# A minibinder against an archaeal BFN domain-containing protein

The surface covered in this run belonged to a BFN domain-containing protein from Archaea. It comprised one face of a helix, the proline-rich loop that follows it, and a short segment at the end of the chain.

Target sequence: MLVAEVYGLFGVKTAFGVTPVVVLRTEDGRVLPIYIGHAEAFSIYSALRGFVPPRPMTHDLLIDIIGKLNARIEKVIIDDLIDNTFYARLILSQNDKTIEIDARPSDSIAIAVRTSCPIYVEEDVMDEAGEDEIPQEFVDFSESFG

Starting minibinder, 82 residues: SKELEKEKKEVKEKAYDLFYKTADALEAKDYRKKTIDKLDKELDKVDKEIDEVEKKDPDFSEFSKKIKERNEVIFNMLKSNQ

Computed backbone of the complex, before any changes:
């Protein structure tokens, strides 16, 4: 597994509109573009910008629920790529037990940005979908819609 | 003054309410023209109210910049799916 960080959030303009993409950068300098839904992209964007609404958004609520149940978010693993769909595992601890939750990468990353928990990417995911540089057509997320 | 602080609180509440309405529409994939037109009008109204408070209190500018950006980005995301 490679350690990763959120490099940035972008949009890609197509004939059918703008598609959000979150980019992870692994410790070896490669990048992993992950195409995500609009609502989940906005959630990640909000967290990266430090927007703190007075009422929790969905991902804030999830974190609050996990904490209220005396569990801790330990890490996120982007662990598979099947038929162009990325898969993730959200790893929790509760009472010295490890809990693994199948989750979308978008939701897992939204949680990781909020909690600062580590993100990992499996090496075979990077081997299949990793790139050396951010594609040139990627435009900063906040500038993509308009 | 108390009147200005009350006005600032009321404008903040309106701006957050607009954010939640727009976020709910995006999550529900409610891309209908009537929904988007209603939110667009509300966005214009809220932005004008923010501007009026900012004229009275320049310290409001940080809130103004953040919330306008957030509301504009999420509204434009919703509209782009129409």
């Amino acid at each position: 597994m490679l350690v990763a960080e959120v490099y940035g959030l972008f949009g890609v303009k197509t004939a059918f509109g703008v598609t959000p993409v979150v980019v992870l950068r692994t410790e070896d300098g490669r990048v992993l573009p992950i195409y995500i839904g609009h609502a989940e992209a906005f959630s990640i964007y909000s967290a990266l910008r430090g927007f703190v609404p007075p009422r929790p958004m969905t991902h804030d609520l999830l974190i609050d629920i996990i904490g209220k149940l005396n569990a801790r978010i330990e890490k996120v693993i982007i662990d598979d790529l099947i038929d162009n769909t990325f898969y993730a595992r959200l790893i929790l601890s509760q009472n010295d037990k490890t809990i693994e939750i199948d989750a979308r990468p978008s939701d897992s990353i939204a949680i990781a940005v909020r909690t600062s928990c580590p993100i990992y990417v499996e090496e075979d995911v990077m081997d299949e979908a990793g790139e050396d540089e951010i594609p040139q057509e990627f435009v900063d997320f906040s500038e993509s819609f308009g | 003054s108390k009147e200005l602080e009350k006005e600032k609180k009321e404008v903040k509440e309106k701006a957050y309410d607009l954010f939640y309405k727009t976020a709910d529409a995006l999550e529900a994939k409610d891309y209908r023209k009537k929904t988007i037109d209603k939110l667009d009008k509300e966005l214009d109204k809220v932005d004008k109210e923010i501007d009026e408070v900012e004229k009275k209190d320049p310290d409001f500018s940080e809130f103004s910049k953040k919330i306008k950006e957030r509301n504009e980005v999420i509204f434009n995301m919703l509209k782009s799916n129409q």

On the target, the helix presented His38, Ala39, Phe42, Tyr45, Ser46 and Arg49, the loop supplied Phe51, Pro53, Pro54, Arg55 and Met57, and the C-terminal segment added Phe141, Ser142, Phe145 and Gly146. Every structure and outcome here was computed, reflecting the predicted quality of the interface without support from experiment.

Each candidate was made from, and compared with, the parent sequence, meaning the best design up to that point. The starting design could not be placed reliably on the target.

## Candidate 1

Together, p.Glu69Asp + p.Val73Phe were predicted to stabilize the complex, and both were carried forward. The binder now had a defined position, with Phe73 on its third helix nestled among target Phe42, Tyr45, Phe141, Ser142 and Phe145. A phenyl ring can fill an aromatic pocket more fully than valine. Binder Asp69 made no consistent contact, so the ring was the likelier cause, although neither mutation was tested alone.

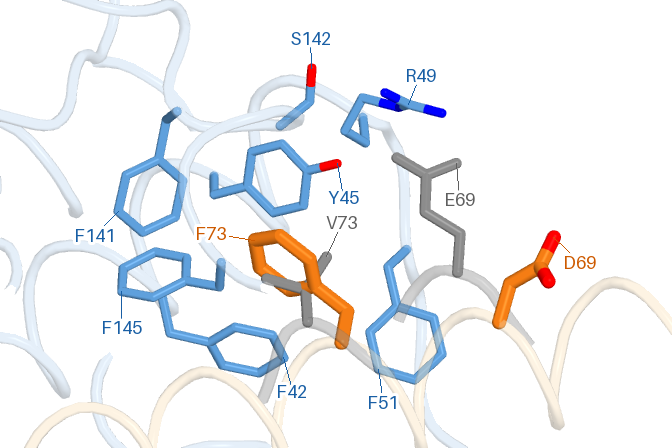
The mutations p.Glu69Asp + p.Val73Phe, with old side chains in gray, new ones in orange, and target residues including Phe42, Tyr45, Phe141 and Phe145 in blue. The close-ups each come from a single predicted structure, whose polar contacts are dashed; some don't hold up in repeat predictions, and the text doesn't count them.

## Candidate 2

The pair p.Tyr20Phe + p.Arg70Trp was predicted to destabilize the complex and was dropped. In the parent sequence, Tyr20 on helix 1 lay against target Pro53 and Arg55 and hydrogen-bonded to the Arg55 backbone, while binder Arg70 on helix 3 leaned on target Phe51. The candidate had no reliable placement. Losing the tyrosine hydroxyl, introducing a bulky indole, or both could have been responsible.

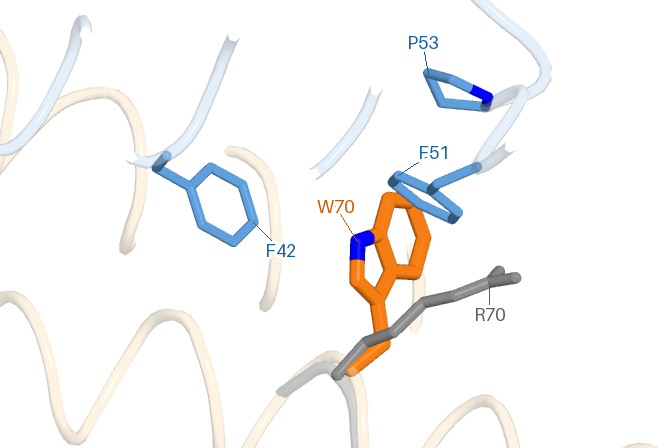
The mutation p.Arg70Trp, overlaid on the earlier design's pose beside target Phe42, Phe51 and Pro53.

## Candidate 3

With p.Phe73Leu + p.Met77Leu, the complex was predicted to be strongly destabilized, so the parent sequence stood. Binder Phe73 and Met77, a helical turn apart, had shared target Phe42, Phe141 and Phe145, and the methionine also reached target His38. With two leucines, the binder's position became uncertain. Leucine is hydrophobic too, which suggested that shape and reach mattered in this pocket.

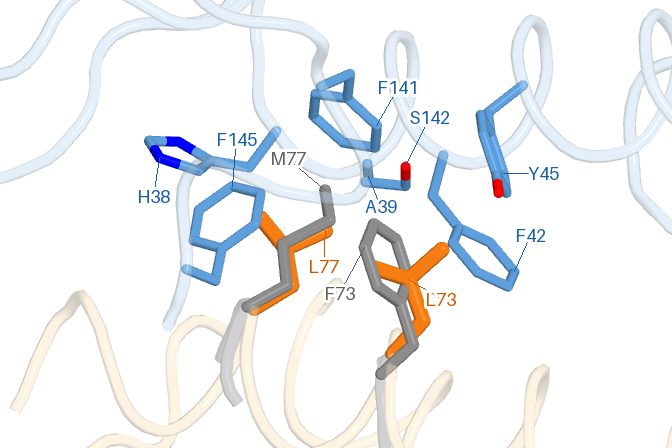
The mutations p.Phe73Leu + p.Met77Leu among target His38, Phe42, Tyr45, Phe141 and Phe145.

## Candidate 4

The single mutation p.Glu27Pro was predicted to destabilize the complex severely and was discarded. Binder Glu27 had only grazed target Ala39 and Thr58, so lost contacts hardly explained why no dependable arrangement remained. Proline lacks the amide hydrogen needed for helical hydrogen bonding, and it may have distorted this part of helix 1.

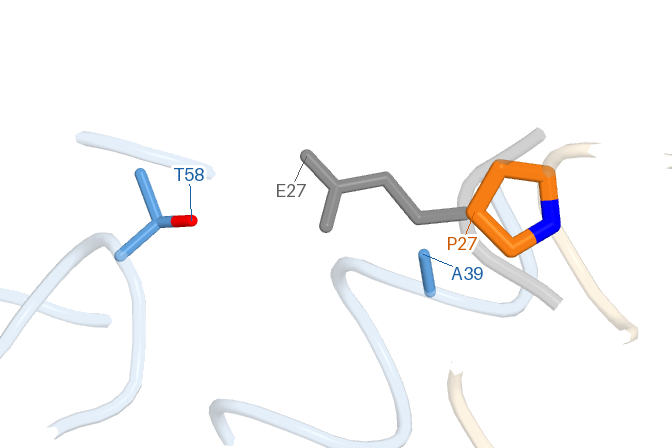
The mutation p.Glu27Pro near target Ala39 and Thr58.

## Candidate 5

The mutation p.Thr22Leu was predicted to stabilize the complex and entered the parent sequence. Neither side chain at this helix 1 position touched the target consistently, but binder Leu26, one turn along, gained a contact with target Phe42. The effect was presumably indirect: leucine favors a helix more than threonine does and may have helped seat this segment.

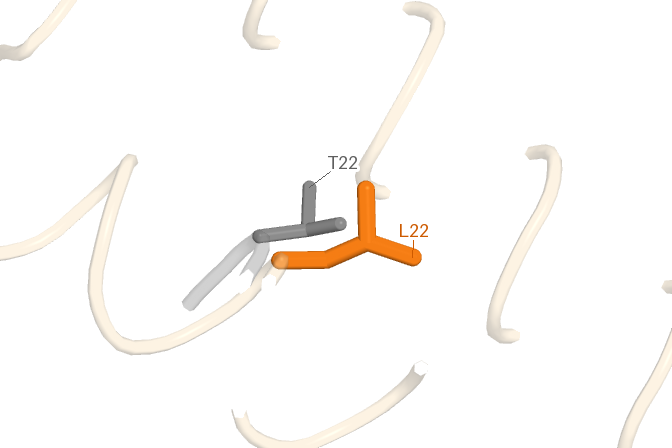
The mutation p.Thr22Leu, with no target residue near enough to be drawn.

## Candidate 6

Combining p.Phe19Tyr + p.Ala23Leu was predicted to destabilize the complex, and the candidate was set aside. On helix 1, binder Phe19 had touched target Phe42, Phe51, Pro53 and Met57, whereas the tyrosine kept only Phe42. Binder Leu23 reached target Phe42 and Met57, where alanine had merely brushed the methionine. Binder Tyr20 picked up target Pro54, but binder Leu26 lost target Phe42. Added bulk may have shifted the helix, though the two mutations could not be separated here.

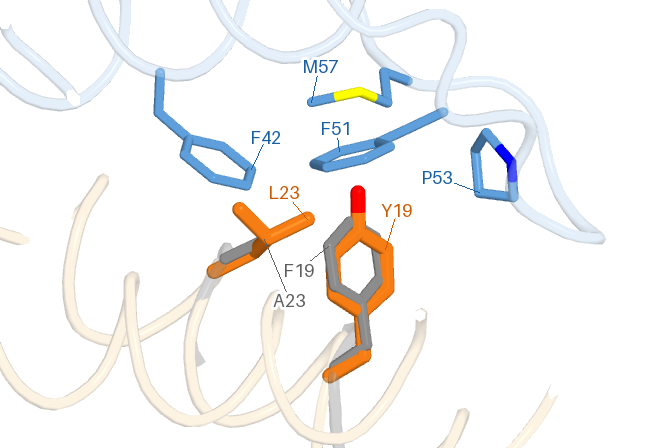
The mutations p.Phe19Tyr + p.Ala23Leu with target Phe42, Phe51, Pro53 and Met57.

## Candidate 7

For p.Tyr20Glu, the prediction was a large destabilization, and tyrosine stayed. The ring of binder Tyr20 had rested on target Pro53 and Arg55, with a hydrogen bond to the latter's backbone. With glutamate, no convincing complex emerged. A carboxylate offers neither a broad nonpolar face nor a hydrogen-bond donor, and any attraction to the arginine apparently did not compensate.

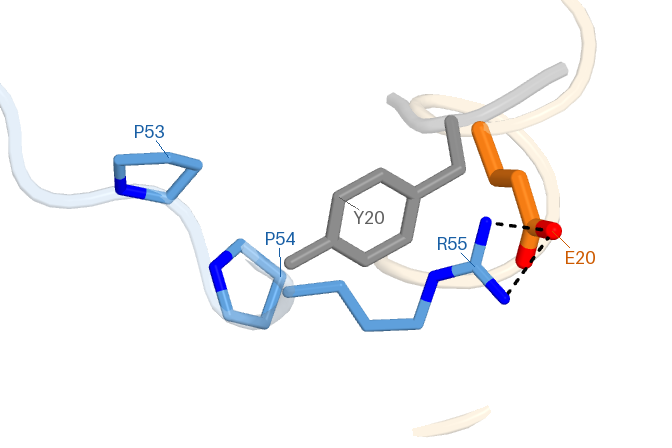
The mutation p.Tyr20Glu beside target Pro53, Pro54 and Arg55.

## Candidate 8

Two helix 3 mutations, p.Ile74Arg + p.Met77Ile, were predicted to destabilize the complex greatly and were not kept. Binder Ile74 had contacted target Phe42, and binder Met77 had lain among target His38, Phe42, Phe141 and Phe145. The candidate could not be positioned with confidence. A charge beside aromatic carbon may have been costly to bury, and a short, branched isoleucine may have fitted less well than flexible methionine.

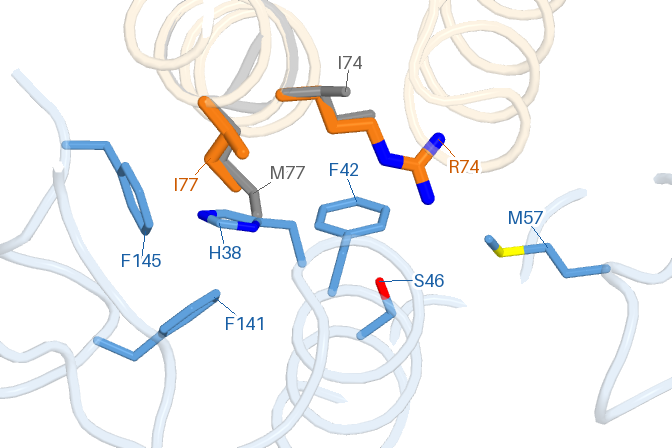
The mutations p.Ile74Arg + p.Met77Ile, overlaid on the earlier design's pose with target His38, Phe42, Phe141 and Phe145.

## Candidate 9

Introducing p.Phe19Lys + p.Met77Asp was predicted to destabilize the complex sharply, leaving the parent sequence unchanged. Binder Phe19 and Met77 had approached target Phe42 from different helices, each within a largely hydrophobic patch. With both charged, the model gave no trustworthy placement. Either charge would probably have had to shed water without finding a good partner.

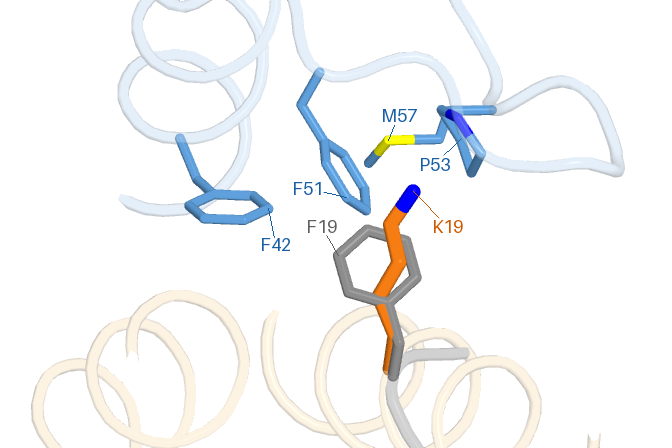
The mutation p.Phe19Lys, overlaid on the earlier design's pose near target Phe42, Phe51, Pro53 and Met57.

## Candidate 10

The candidate carrying p.Leu26Val + p.Glu27Lys was predicted to destabilize the complex strongly and went no further. Binder Leu26 had covered target His38, Ala39 and Phe42, while binder Glu27 touched target Ala39 and sat near the like charge of target Glu40. Lysine might have relieved that repulsion, yet the binder lost its defined position. The shorter reach of valine was a plausible cause, though the lysine could not be cleared.

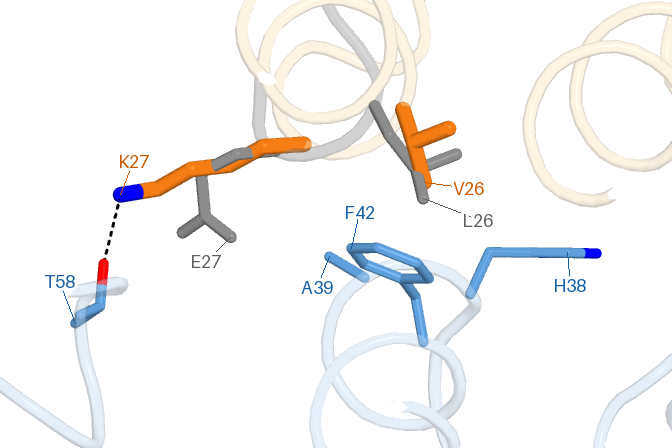
The mutations p.Leu26Val + p.Glu27Lys with target His38, Ala39, Phe42 and Thr58.

## Candidate 11

The mutations p.Ala23Ile + p.Ile74Ser brought a large predicted destabilization and were rejected. Binder Ala23 had lightly touched target Met57, and binder Ile74 had rested on target Phe42. No reliable arrangement survived the change. Isoleucine may have crowded a space suited to alanine, while serine may have left the phenylalanine poorly covered.

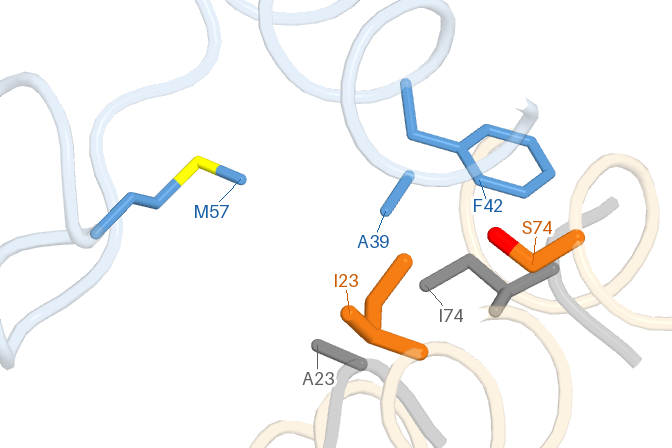
The mutations p.Ala23Ile + p.Ile74Ser near target Ala39, Phe42 and Met57.

## Candidate 12

On helix 3, p.Arg70Leu + p.Asn81Leu were predicted to stabilize the complex, and both were retained. Binder Arg70 had contacted only target Phe51, whereas leucine met Phe42, Tyr45 and Phe51. Binder Leu81 stayed against target His38 but gave up the hydrogen bond that asparagine had made to it, and binder Lys66 gained a contact with target Phe51. A compact nonpolar side chain plausibly suited the rings around position 70, although the share owed to each mutation was unknown.

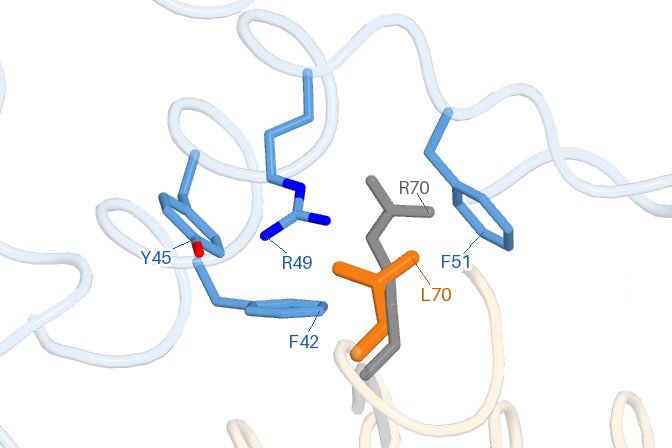
The mutation p.Arg70Leu among target Phe42, Tyr45, Arg49 and Phe51.

## Candidate 13

By itself, p.Leu26Lys was predicted to destabilize the complex severely, so leucine remained. Binder Leu26 had lain across target His38, Ala39 and Phe42, and with lysine the binder's placement was no longer credible. This candidate isolated position 26 and suggested that this end of the target helix needed nonpolar cover.

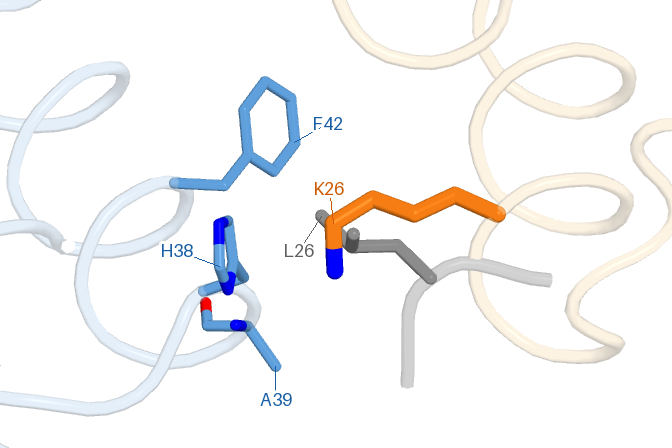
The mutation p.Leu26Lys beside target His38, Ala39 and Phe42.

## Candidate 14

With p.Met77Ala, the complex was predicted to be greatly destabilized, and the mutation was dropped. Binder Met77 had spanned target His38, Phe42, Phe141 and Phe145, but alanine reached only Phe145. Binder Leu70 also exchanged target Phe42 for Ser46, and binder Asn76 lost target Gly146. Removing the long side chain probably left a cavity and altered the seating of helix 3.

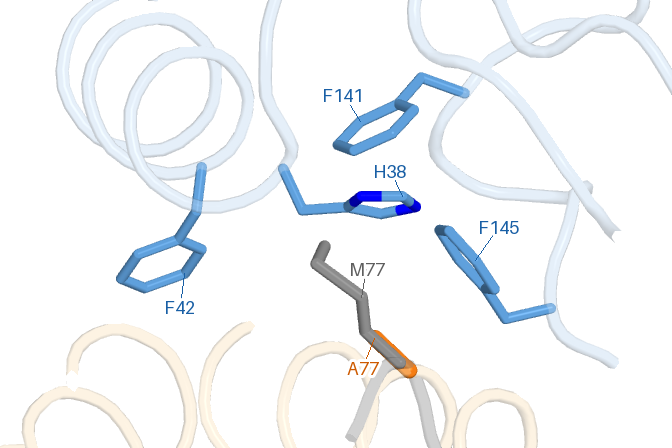
The mutation p.Met77Ala with target His38, Phe42, Phe141 and Phe145.

## Candidate 15

The pair p.Phe19Tyr + p.Lys66Glu was predicted to stabilize the complex and became part of the parent sequence. Binder Tyr19 kept the phenylalanine's contacts with target Phe42, Phe51 and Met57 and added Pro53. On helix 3, binder Glu66 lay against target Phe51 as lysine had, and binder Leu70 gained target Arg49.

Tyrosine had lost contacts in candidate 6, so its fit seemed to depend on its neighbors, perhaps on the small alanine at binder position 23. Glutamate may also have suited a region near target Arg49 better than lysine did, and neither mutation could take sole credit.

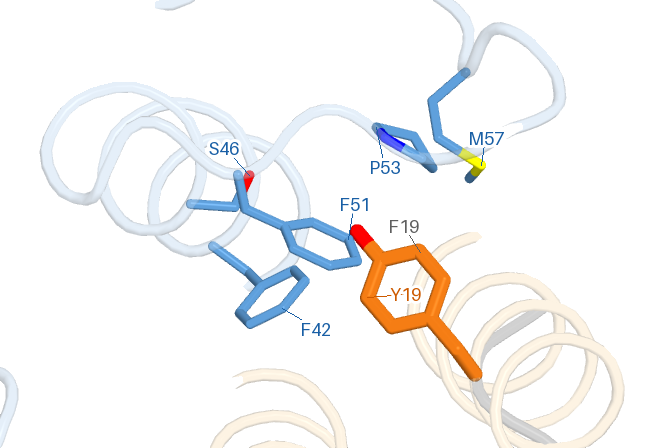
The mutation p.Phe19Tyr among target Phe42, Ser46, Phe51, Pro53 and Met57.

## Candidate 16

Making p.Lys9Glu + p.Leu26Ile on helix 1 was predicted to destabilize the complex, and neither was kept. Binder position 9 had no lasting contact with either side chain. Binder Ile26 held target Ala39 but lost His38 and Phe42. Elsewhere, binder Tyr19 gained a hydrogen bond to target Ser46, and binder Ala23 and Ser80 met target Phe42 and Phe145, respectively. Against this, binder Leu70 and Phe73 came off target Phe42, and binder Asn76 left target Gly146, suggesting that the whole interface had shifted.

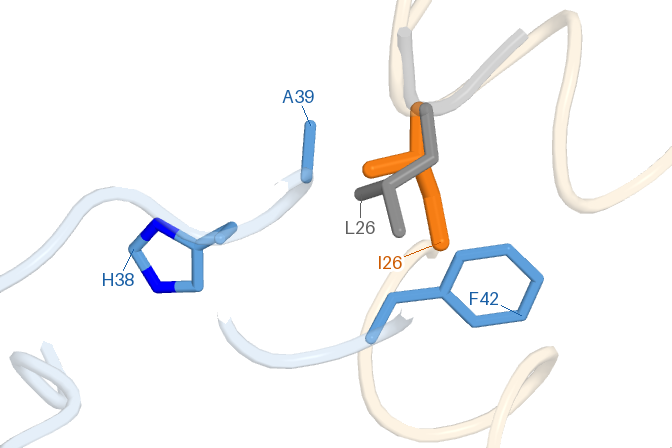
The mutation p.Leu26Ile near target His38, Ala39 and Phe42.

## Candidate 17

Alone, p.Leu26Ile was also predicted to destabilize the complex, and the parent sequence stood. Binder Ile26 again kept only target Ala39, and the same gains and losses appeared elsewhere. The isoleucine was therefore enough to produce the rearrangement seen in candidate 16. It branches closer to the backbone than leucine, which probably kept it from covering the same surface.

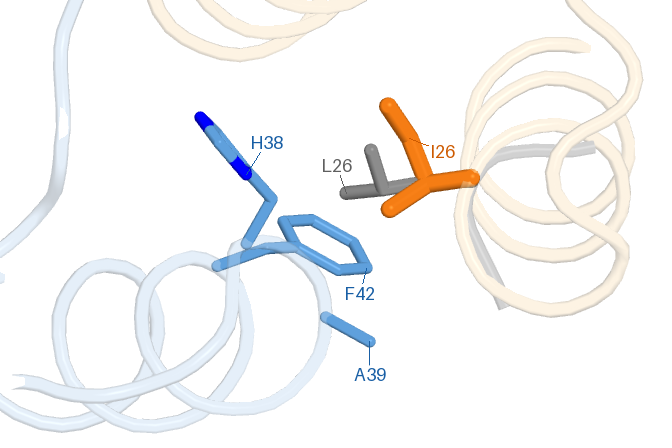
The single mutation p.Leu26Ile with target His38, Ala39 and Phe42.

## The final design

Candidate 15 was the best overall, with a confidently modelled interface and a complex predicted to be far more stable than at the start. It carried p.Phe19Tyr + p.Thr22Leu + p.Lys66Glu + p.Glu69Asp + p.Arg70Leu + p.Val73Phe + p.Asn81Leu.

Final sequence: SKELEKEKKEVKEKAYDLYYKLADALEAKDYRKKTIDKLDKELDKVDKEIDEVEKKDPDFSEFSKEIKDLNEFIFNMLKSLQ

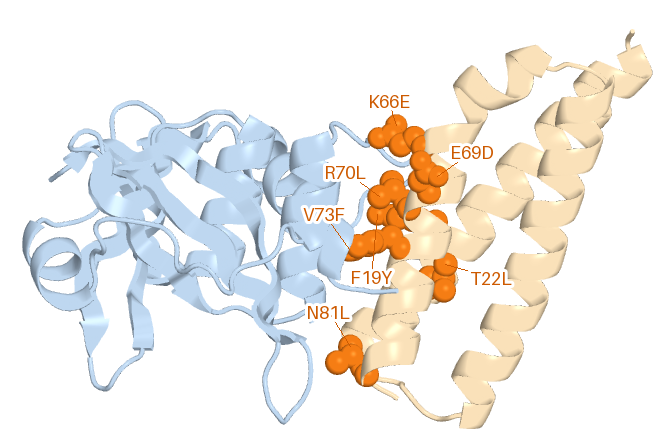
The whole final complex, with the target in pale blue, the binder in pale orange and side chains that differ from the start as orange spheres.

## What this target wanted from a binder

The predictions favored two helices closing around target Phe42 with well-fitted hydrophobic side chains. On binder helix 3, that meant an aromatic ring at 73 and a long, flexible methionine at 77, both bridging to target Phe141 and Phe145, with aliphatic residues at 70 and 74. At the margins, binder Glu66 and Ile67 met target Phe51, binder Asn76 met the target's C terminus, and binder Leu81 covered target His38.

On binder helix 1, they favored an aromatic ring at 19, a tyrosine at 20 to lie along the target loop and hydrogen-bond to its backbone, and leucine at 26. Leucine at 22 helped without a steady contact of its own.

The predictions argued against charge at binder positions 20 and 26, isoleucine at 26, proline at 27 and truncation at 77. Charges at 19, 74 or 77 and larger residues at 23 also fared poorly, though only tested in pairs. Hydrophobicity alone was not enough, since even exchanging leucine for its isomer lowered the predicted stability of the complex.